# Minibinder variants against a RelE/StbE family toxin

The target, a bacterial addiction module toxin: MRVFKNSWFQRFAKKEGITDEVLLEAVTRAEQGLIDADLGGGVIKQRIAKQGKGKSSGYRSIIIFKKGDKAFFVFGFPKNQRQNISEEELAAFKKLAKEVFKLSDELIVAAIANGTWIEVSIDE

The starting 66-residue binder: QRLSREQRAAIFIKKMGEAADAFDGSEESEEEFLAAFIKVVKDYMRAARLYGYKDDLEDFEELENQ

Predicted complex (target, then binder):
């Protein structure tokens, strides 16, 4: 399983202090069938635990996910700020999911090289 | 103007990536980012109808039925 972020999510995660380890843990849960919300069309919503003091609020992430293949973090928000995404927004993520899983490995490598996708890894 | 399926997918993915890169990941940017994503999808749908890319039109039909 390979895990990626788009540029928006990379900046969101940095601002919120969400580590790559937390992202990988969320994908591991999804691979085990522990999916917080299956939105259809290869799009899932997973909770991200907030690191730090207290148990105020966590985050929800929108992930394009195919078990045994790839996961792409494409959007995220604090749970106390936003309840959900709209049907039109979800349709856009489902279209992205269709196109992403049609790409050959060569085109995925090109997308990493041009910064479209940022691979999530634990350590060097 | 007759692009292969892979060329169209690559362009779409790159356009979605550019939309994501245009914003700073803040709470303030959420709605603008999502609107930009939707615009890229709408532009892609319009192109598929204009040029008659049947595989893309079938994909949009499947999404409506989900």
């Amino acid at each position: 399983m390979r895990v990626f972020k788009n540029s928006w999510f990379q900046r969101f995660a940095k601002k919120e202090g969400i580590t790559d380890e937390v992202l990988l843990e969320a994908v591991t849960r999804a691979e085990q069938g522990l999916i917080d919300a299956d939105l259809g069309g290869g799009v899932i919503k997973q909770r991200i635990a907030k690191q730090g003091k207290g148990k105020s609020s966590g985050y929800r992430s929108i992930i394009i996910f195919k078990k045994g293949d790839k996961a792409f973090f494409v959007f995220g928000f604090p749970k106390n700020q936003r309840q959900n995404i709209s049907e039109e927004e979800l349709a856009a993520f489902k279209k992205l999911a269709k196109e992403v899983f049609k790409l050959s490995d060569e085109l995925i490598v090109a997308a990493i090289a041009n910064g479209t996708w940022i691979e999530v890894s634990i350590d060097e | 103007q007759r692009l292969s399926r892979e060329q169209r997918a690559a362009i779409f993915i790159k356009k979605m990536g550019e939309a994501a890169d245009a914003f700073d990941g803040s709470e303030e940017s959420e709605e603008e980012f999502l609107a930009a994503f939707i615009k890229v999808v709408k532009d892609y749908m319009r192109a598929a109808r204009l040029y008659g890319y049947k595989d893309d039109l079938e994909d949009f039909e499947e999404l409506e039925n989900q």

The site combines the target's hydrophobic W8, F75, F93, L96, V100 and L103 with charged residues including R11, R82, K95, K98, E99 and K102. Binder helices 1 and 2 cover the hydrophobic surface, while helix 3 lies along the lysines. All structures and binding effects here are computed, and none has been measured.

Each candidate mutates the parent sequence, meaning the best binder so far.

## 1. Positions 13, 16, 37 and 44

Mutating I to V at position 13, M to I at 16, F to V at 37 and Y to K at 44 makes the modelled interaction much stronger. Binder K44 adds a salt bridge to target E99, and V13 gains contact with target W117. Binder I16 still meets target L96, while V37 loses most of its predecessor's packing. No mutation can be credited alone, and all four carry forward.

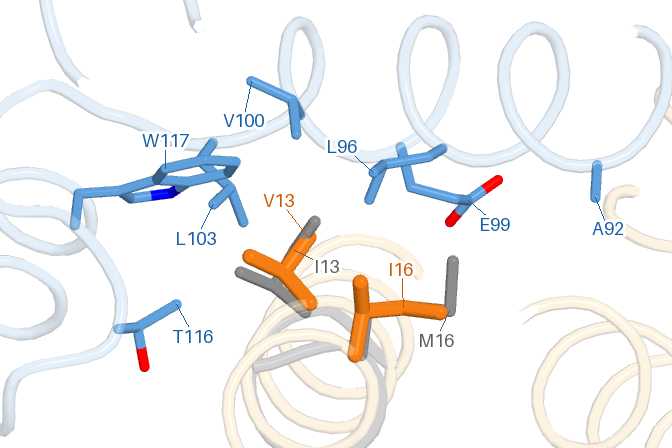
I to V at 13 and M to I at 16 near target L96, E99 and W117, with old side chains gray, new ones orange and target residues blue. Throughout, dashed lines are the polar contacts of just the one model drawn; only those that persist from model to model count as bonds in the text.

## 2. Position 60

F to Q at position 60 is predicted to strengthen binding and joins the parent sequence. Both side chains only graze target K95 from helix 3, so the contacts leave the gain unexplained.

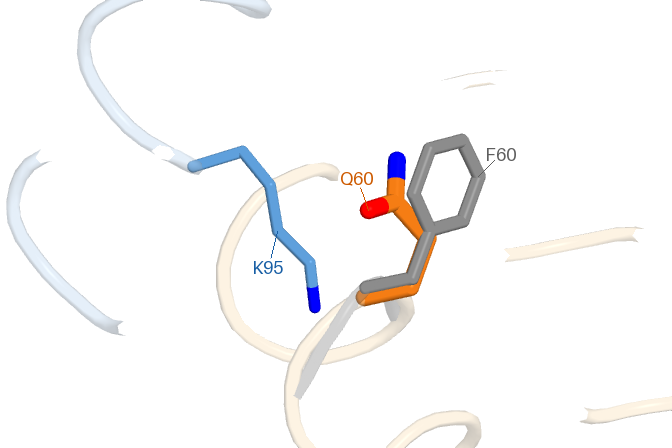
F to Q at 60 beside target K95.

## 3. Positions 20, 42, 44 and 59

With A to Y at position 20, K to Y at 42, K to H at 44 and D to Q at 59, the candidate ranks far lower. Salt bridges to target E88, E99 and K102 disappear, as does position 20's backbone hydrogen bond with target W8. The new tyrosine contacts apparently cannot compensate.

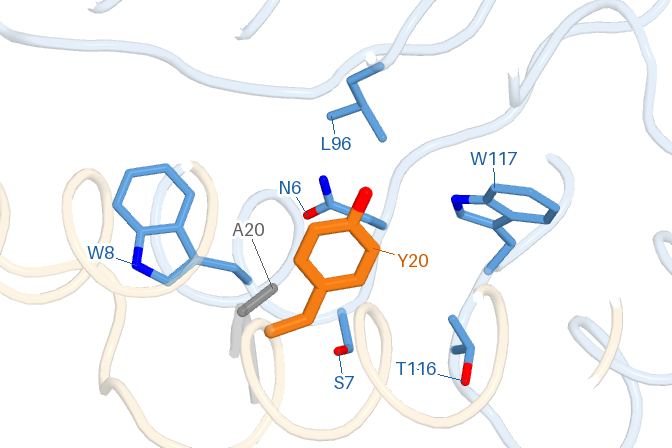
A to Y at 20 near target N6, W8 and T116.

## 4. Positions 30, 33, 59 and 62

E to W at position 30, F to L at 33, D to Y at 59 and E to W at 62 are expected to reduce affinity sharply. Binder L33 keeps the same partners, but replacing the three acids removes their salt bridges to target R82, K102 and K98. Of the new aromatics, only W30 finds steady contact, around target F77 and P78.

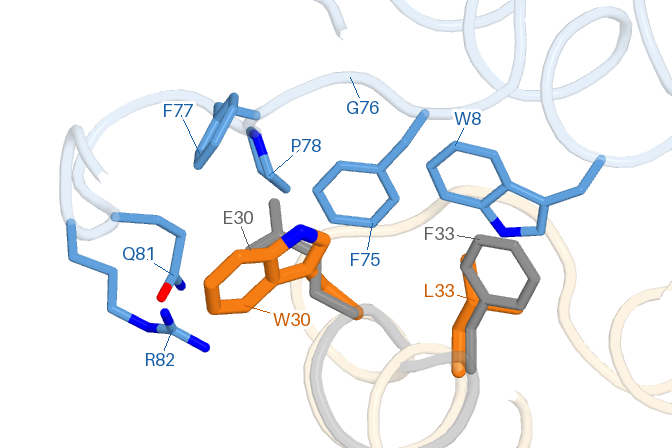
E to W at 30 and F to L at 33 near target W8, F75 and R82.

## 5. Position 63

The modelled interaction gets much weaker with L to G at position 63. Leucine rests against target K94, K95 and K98, whose long side chains offer nonpolar surface. Glycine loses this packing and may also loosen helix 3.

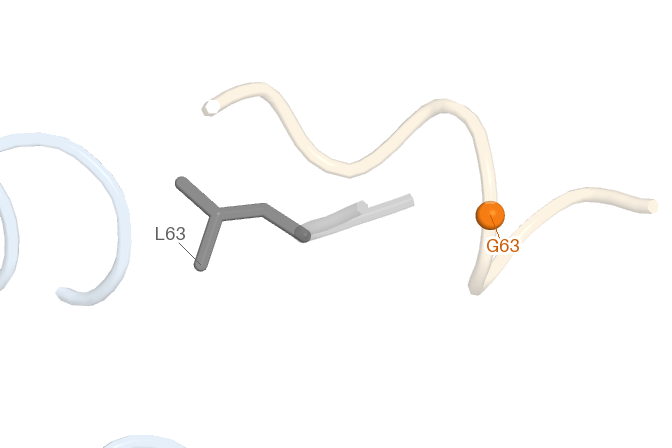
L to G at 63, with the old binder overlaid on the new pose.

## 6. Position 34

L to R at position 34 is predicted to weaken binding greatly. Arginine retains leucine's neighbours, target F75, E89 and F93, and even forms a salt bridge with E89. However, its charge probably suits this aromatic patch poorly, and binder E30 loses its bridge to target R82.

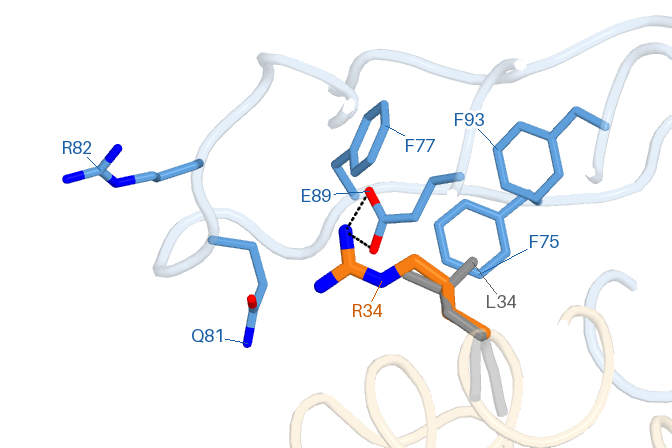
L to R at 34 among target F75, R82, E89 and F93.

## 7. Positions 14, 20 and 63

Combining K to Y at position 14, A to T at 20 and L to E at 63 ranks far lower. Binder Y14 settles against target N114, but T20 loses the backbone bond to target W8, and E63 gives up target K94. Even beside lysines, the glutamate forms no salt bridge.

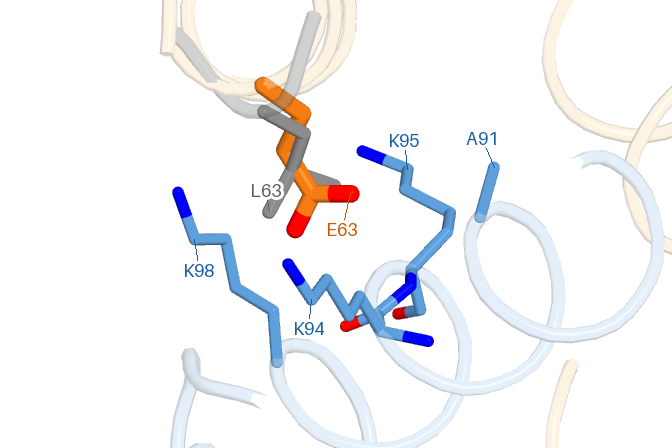
L to E at 63 near target K94, K95 and K98.

## 8. Positions 24, 62 and 63

Expected affinity falls with D to I at position 24, E to Y at 62 and L to M at 63. The binder's loop residue 24 shifts from target K15 to S7 and R11. Target K98 loses both its salt bridge from position 62 and its packing from 63, a plausible cost.

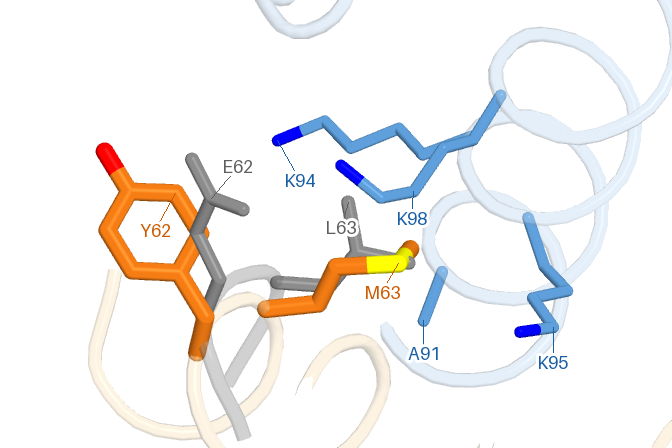
L to M at 63 and E to Y at 62 near target K94, K95 and K98.

## 9. Positions 9, 20 and 59

A to E at position 9, A to Q at 20 and D to T at 59 leave the modelled interaction much weaker. Position 9 moves from target E99 and K102 to L103 and L107, perhaps repelled by E99. Binder Q20 makes new hydrogen bonds but loses the one to target W8, and T59 cannot keep the salt bridge to target K102.

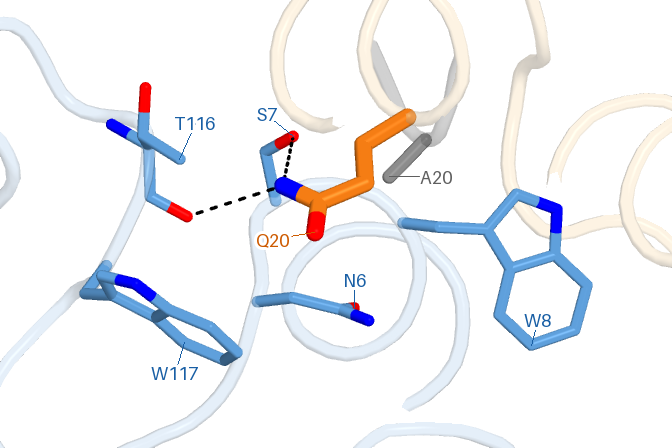
A to Q at 20 near target S7, W8 and T116.

## 10. Positions 13, 34 and 37

The candidate with V to I at position 13, L to M at 34 and V to I at 37 ranks far lower. Binder M34 keeps leucine's partners, and I37 remains marginal. Position 13 loses target E99, V100 and W117, retaining only L103, which suggests that valine fits better in this setting.

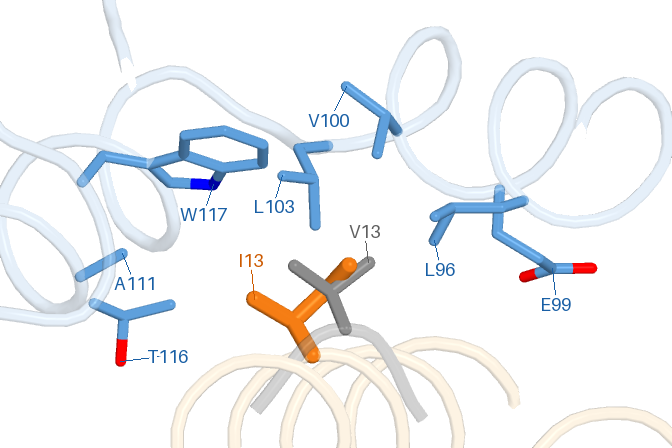
V to I at 13 among target E99, V100, L103 and W117.

## 11. Position 27

E to T at position 27 leaves predicted binding essentially unchanged and is not kept. Both residues meet target Q81 from the start of helix 2, and threonine's added hydrogen bond to it brings no evident benefit.

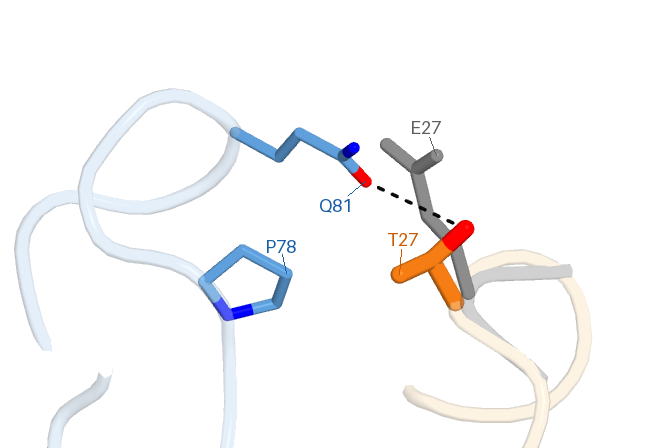
E to T at 27 beside target P78 and Q81.

## 12. Positions 23, 37, 59 and 63

Together, F to H at position 23, V to A at 37, D to E at 59 and L to I at 63 are predicted to weaken binding. Binder H23 preserves a backbone bond to target R11, while E59 and I63 add contacts with target K95 and A91, respectively. Losses may outweigh these: binder A37 has no steady partner, A20 loses its bond to target W8, and E62 its bridge to target K98.

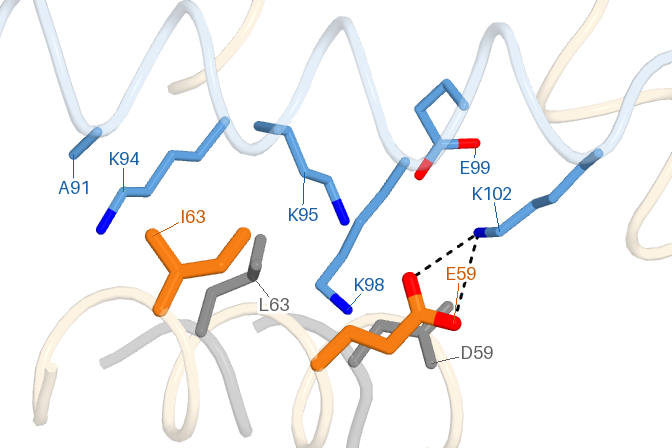
D to E at 59 and L to I at 63 near target A91, K95, K98 and K102.

## 13. Positions 14, 56 and 62

A large drop in expected affinity follows K to T at position 14, D to P at 56 and E to I at 62. Position 14 stays peripheral, while the other two lose their salt bridges to target K102 and K98. Proline may also distort helix 3.

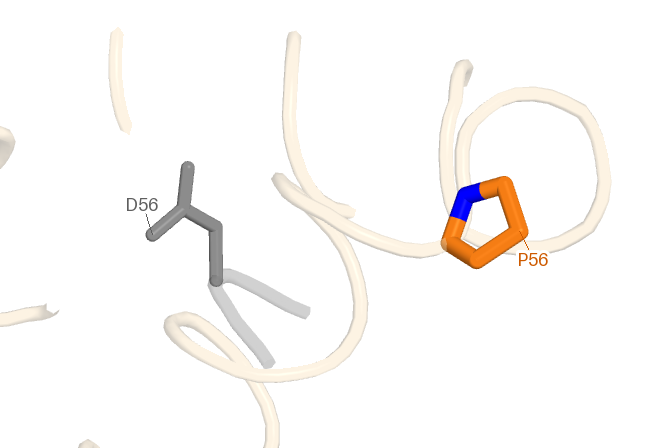
D to P at 56, with the old binder overlaid on the new pose.

## 14. Position 14

K to E at position 14 ranks about the same, so the parent sequence stands. Either residue only brushes target N114 and T116, which may be why reversing the charge matters little.

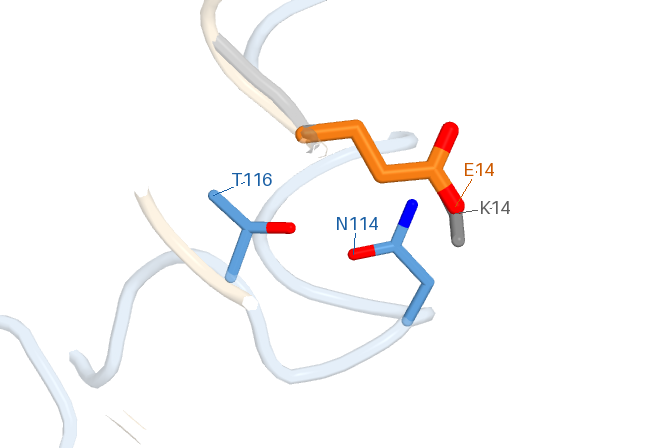
K to E at 14 near target N114 and T116.

## 15. Positions 20, 29 and 41

A to I at position 20, S to L at 29 and V to W at 41 are predicted to weaken binding substantially. Binder I20 and L29 still touch target W8, but both positions lose their hydrogen bonds to it. Binder W41 trades target A92 for E99. The extra bulk seems a poor substitute for those bonds.

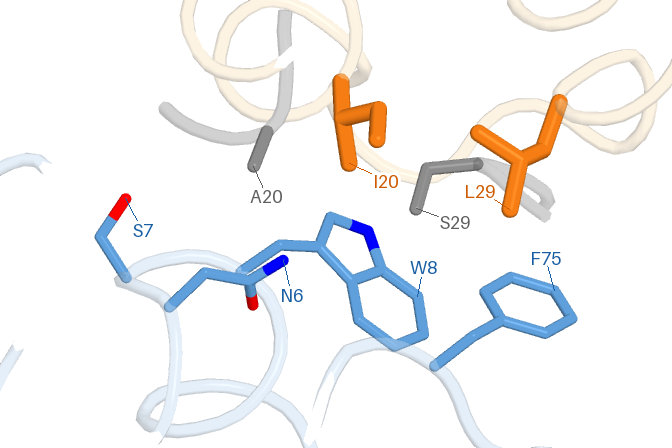
A to I at 20 and S to L at 29 near target N6, W8 and F75.

## 16. Positions 45, 59 and 60

With M to K at position 45, D to E at 59 and Q to F at 60, the modelled interaction gets stronger. Binder E59, longer than aspartate, bridges target K95 as well as K102. The restored binder F60 lies against target K95, while position 45 has no steady contact. All three carry forward, but credit is uncertain: E59 also appears in lower-ranked candidate 12, and removing F60 helps in candidate 2.

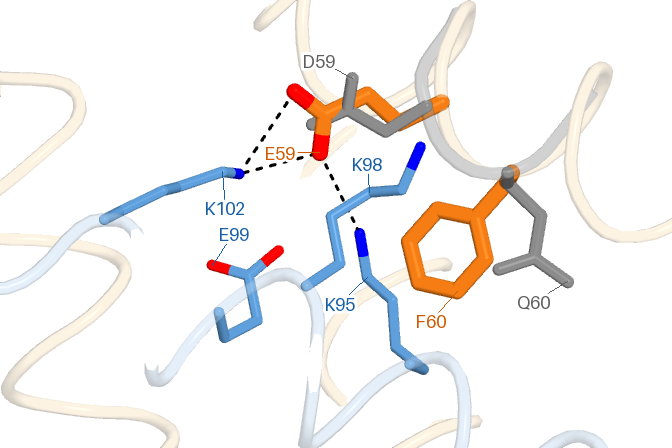
D to E at 59 and Q to F at 60 near target K95, K98 and K102.

## 17. Positions 21, 34 and 37

D to Y at position 21, L to W at 34 and V to I at 37 are expected to reduce affinity. Binder W34 adds a hydrogen bond to target E89, and I37 makes little contact. Likelier costs are the loss of position 21's salt bridge to target R11 and of binder A20's backbone bond to target W8.

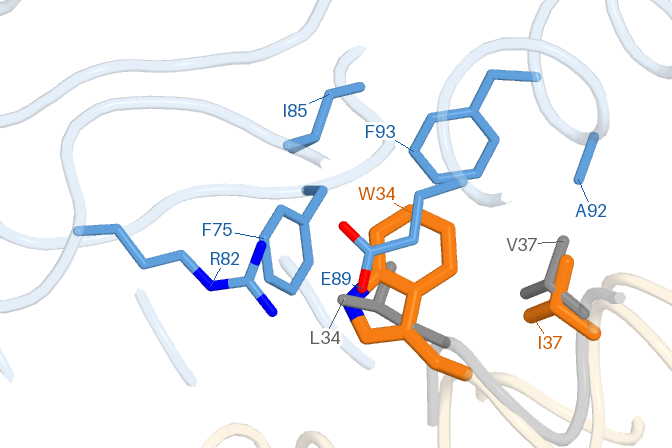
L to W at 34 and V to I at 37 near target F75, E89, A92 and F93.

## The resulting design

Candidate 16 is the best overall, ranking far above the start with a confidently predicted interface. It differs from the start in carrying V13, I16, V37, K44, K45 and E59.

Its sequence: QRLSREQRAAIFVKKIGEAADAFDGSEESEEEFLAAVIKVVKDKKRAARLYGYKDDLEEFEELENQ

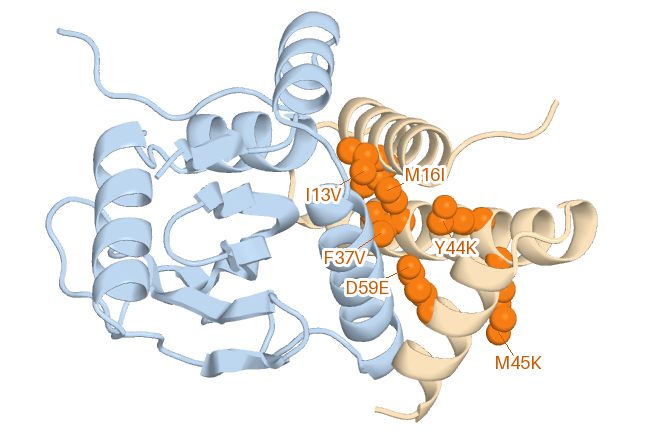
The final complex, with the target pale blue, the binder pale orange and side chains that differ from the start as orange spheres.

## What this target wants

The predictions favor modestly sized hydrophobic side chains at key packing positions. Single mutations support binder L34 against target F75 and F93, and binder L63 along the target's lysines. Combined mutations suggest valine at 13 and alanine at 20, where every larger replacement loses the backbone bond to target W8. Binder F12, I16 and F33 supply further packing.

Around this core, the predictions favor complementary charges, although the evidence comes from grouped mutations. Binder acids at 21 and 30 pair with target R11 and R82, and those at 56, 59 and 62 face target K95, K98 and K102. Binder lysines at 42 and 44 meet target E88 and E99. Positions 14 and 27 each tolerate the single mutation tried.

The predictions argue against arginine at 34, glycine at 63, added bulk at 20, and exchanging paired charges for aromatic or aliphatic side chains.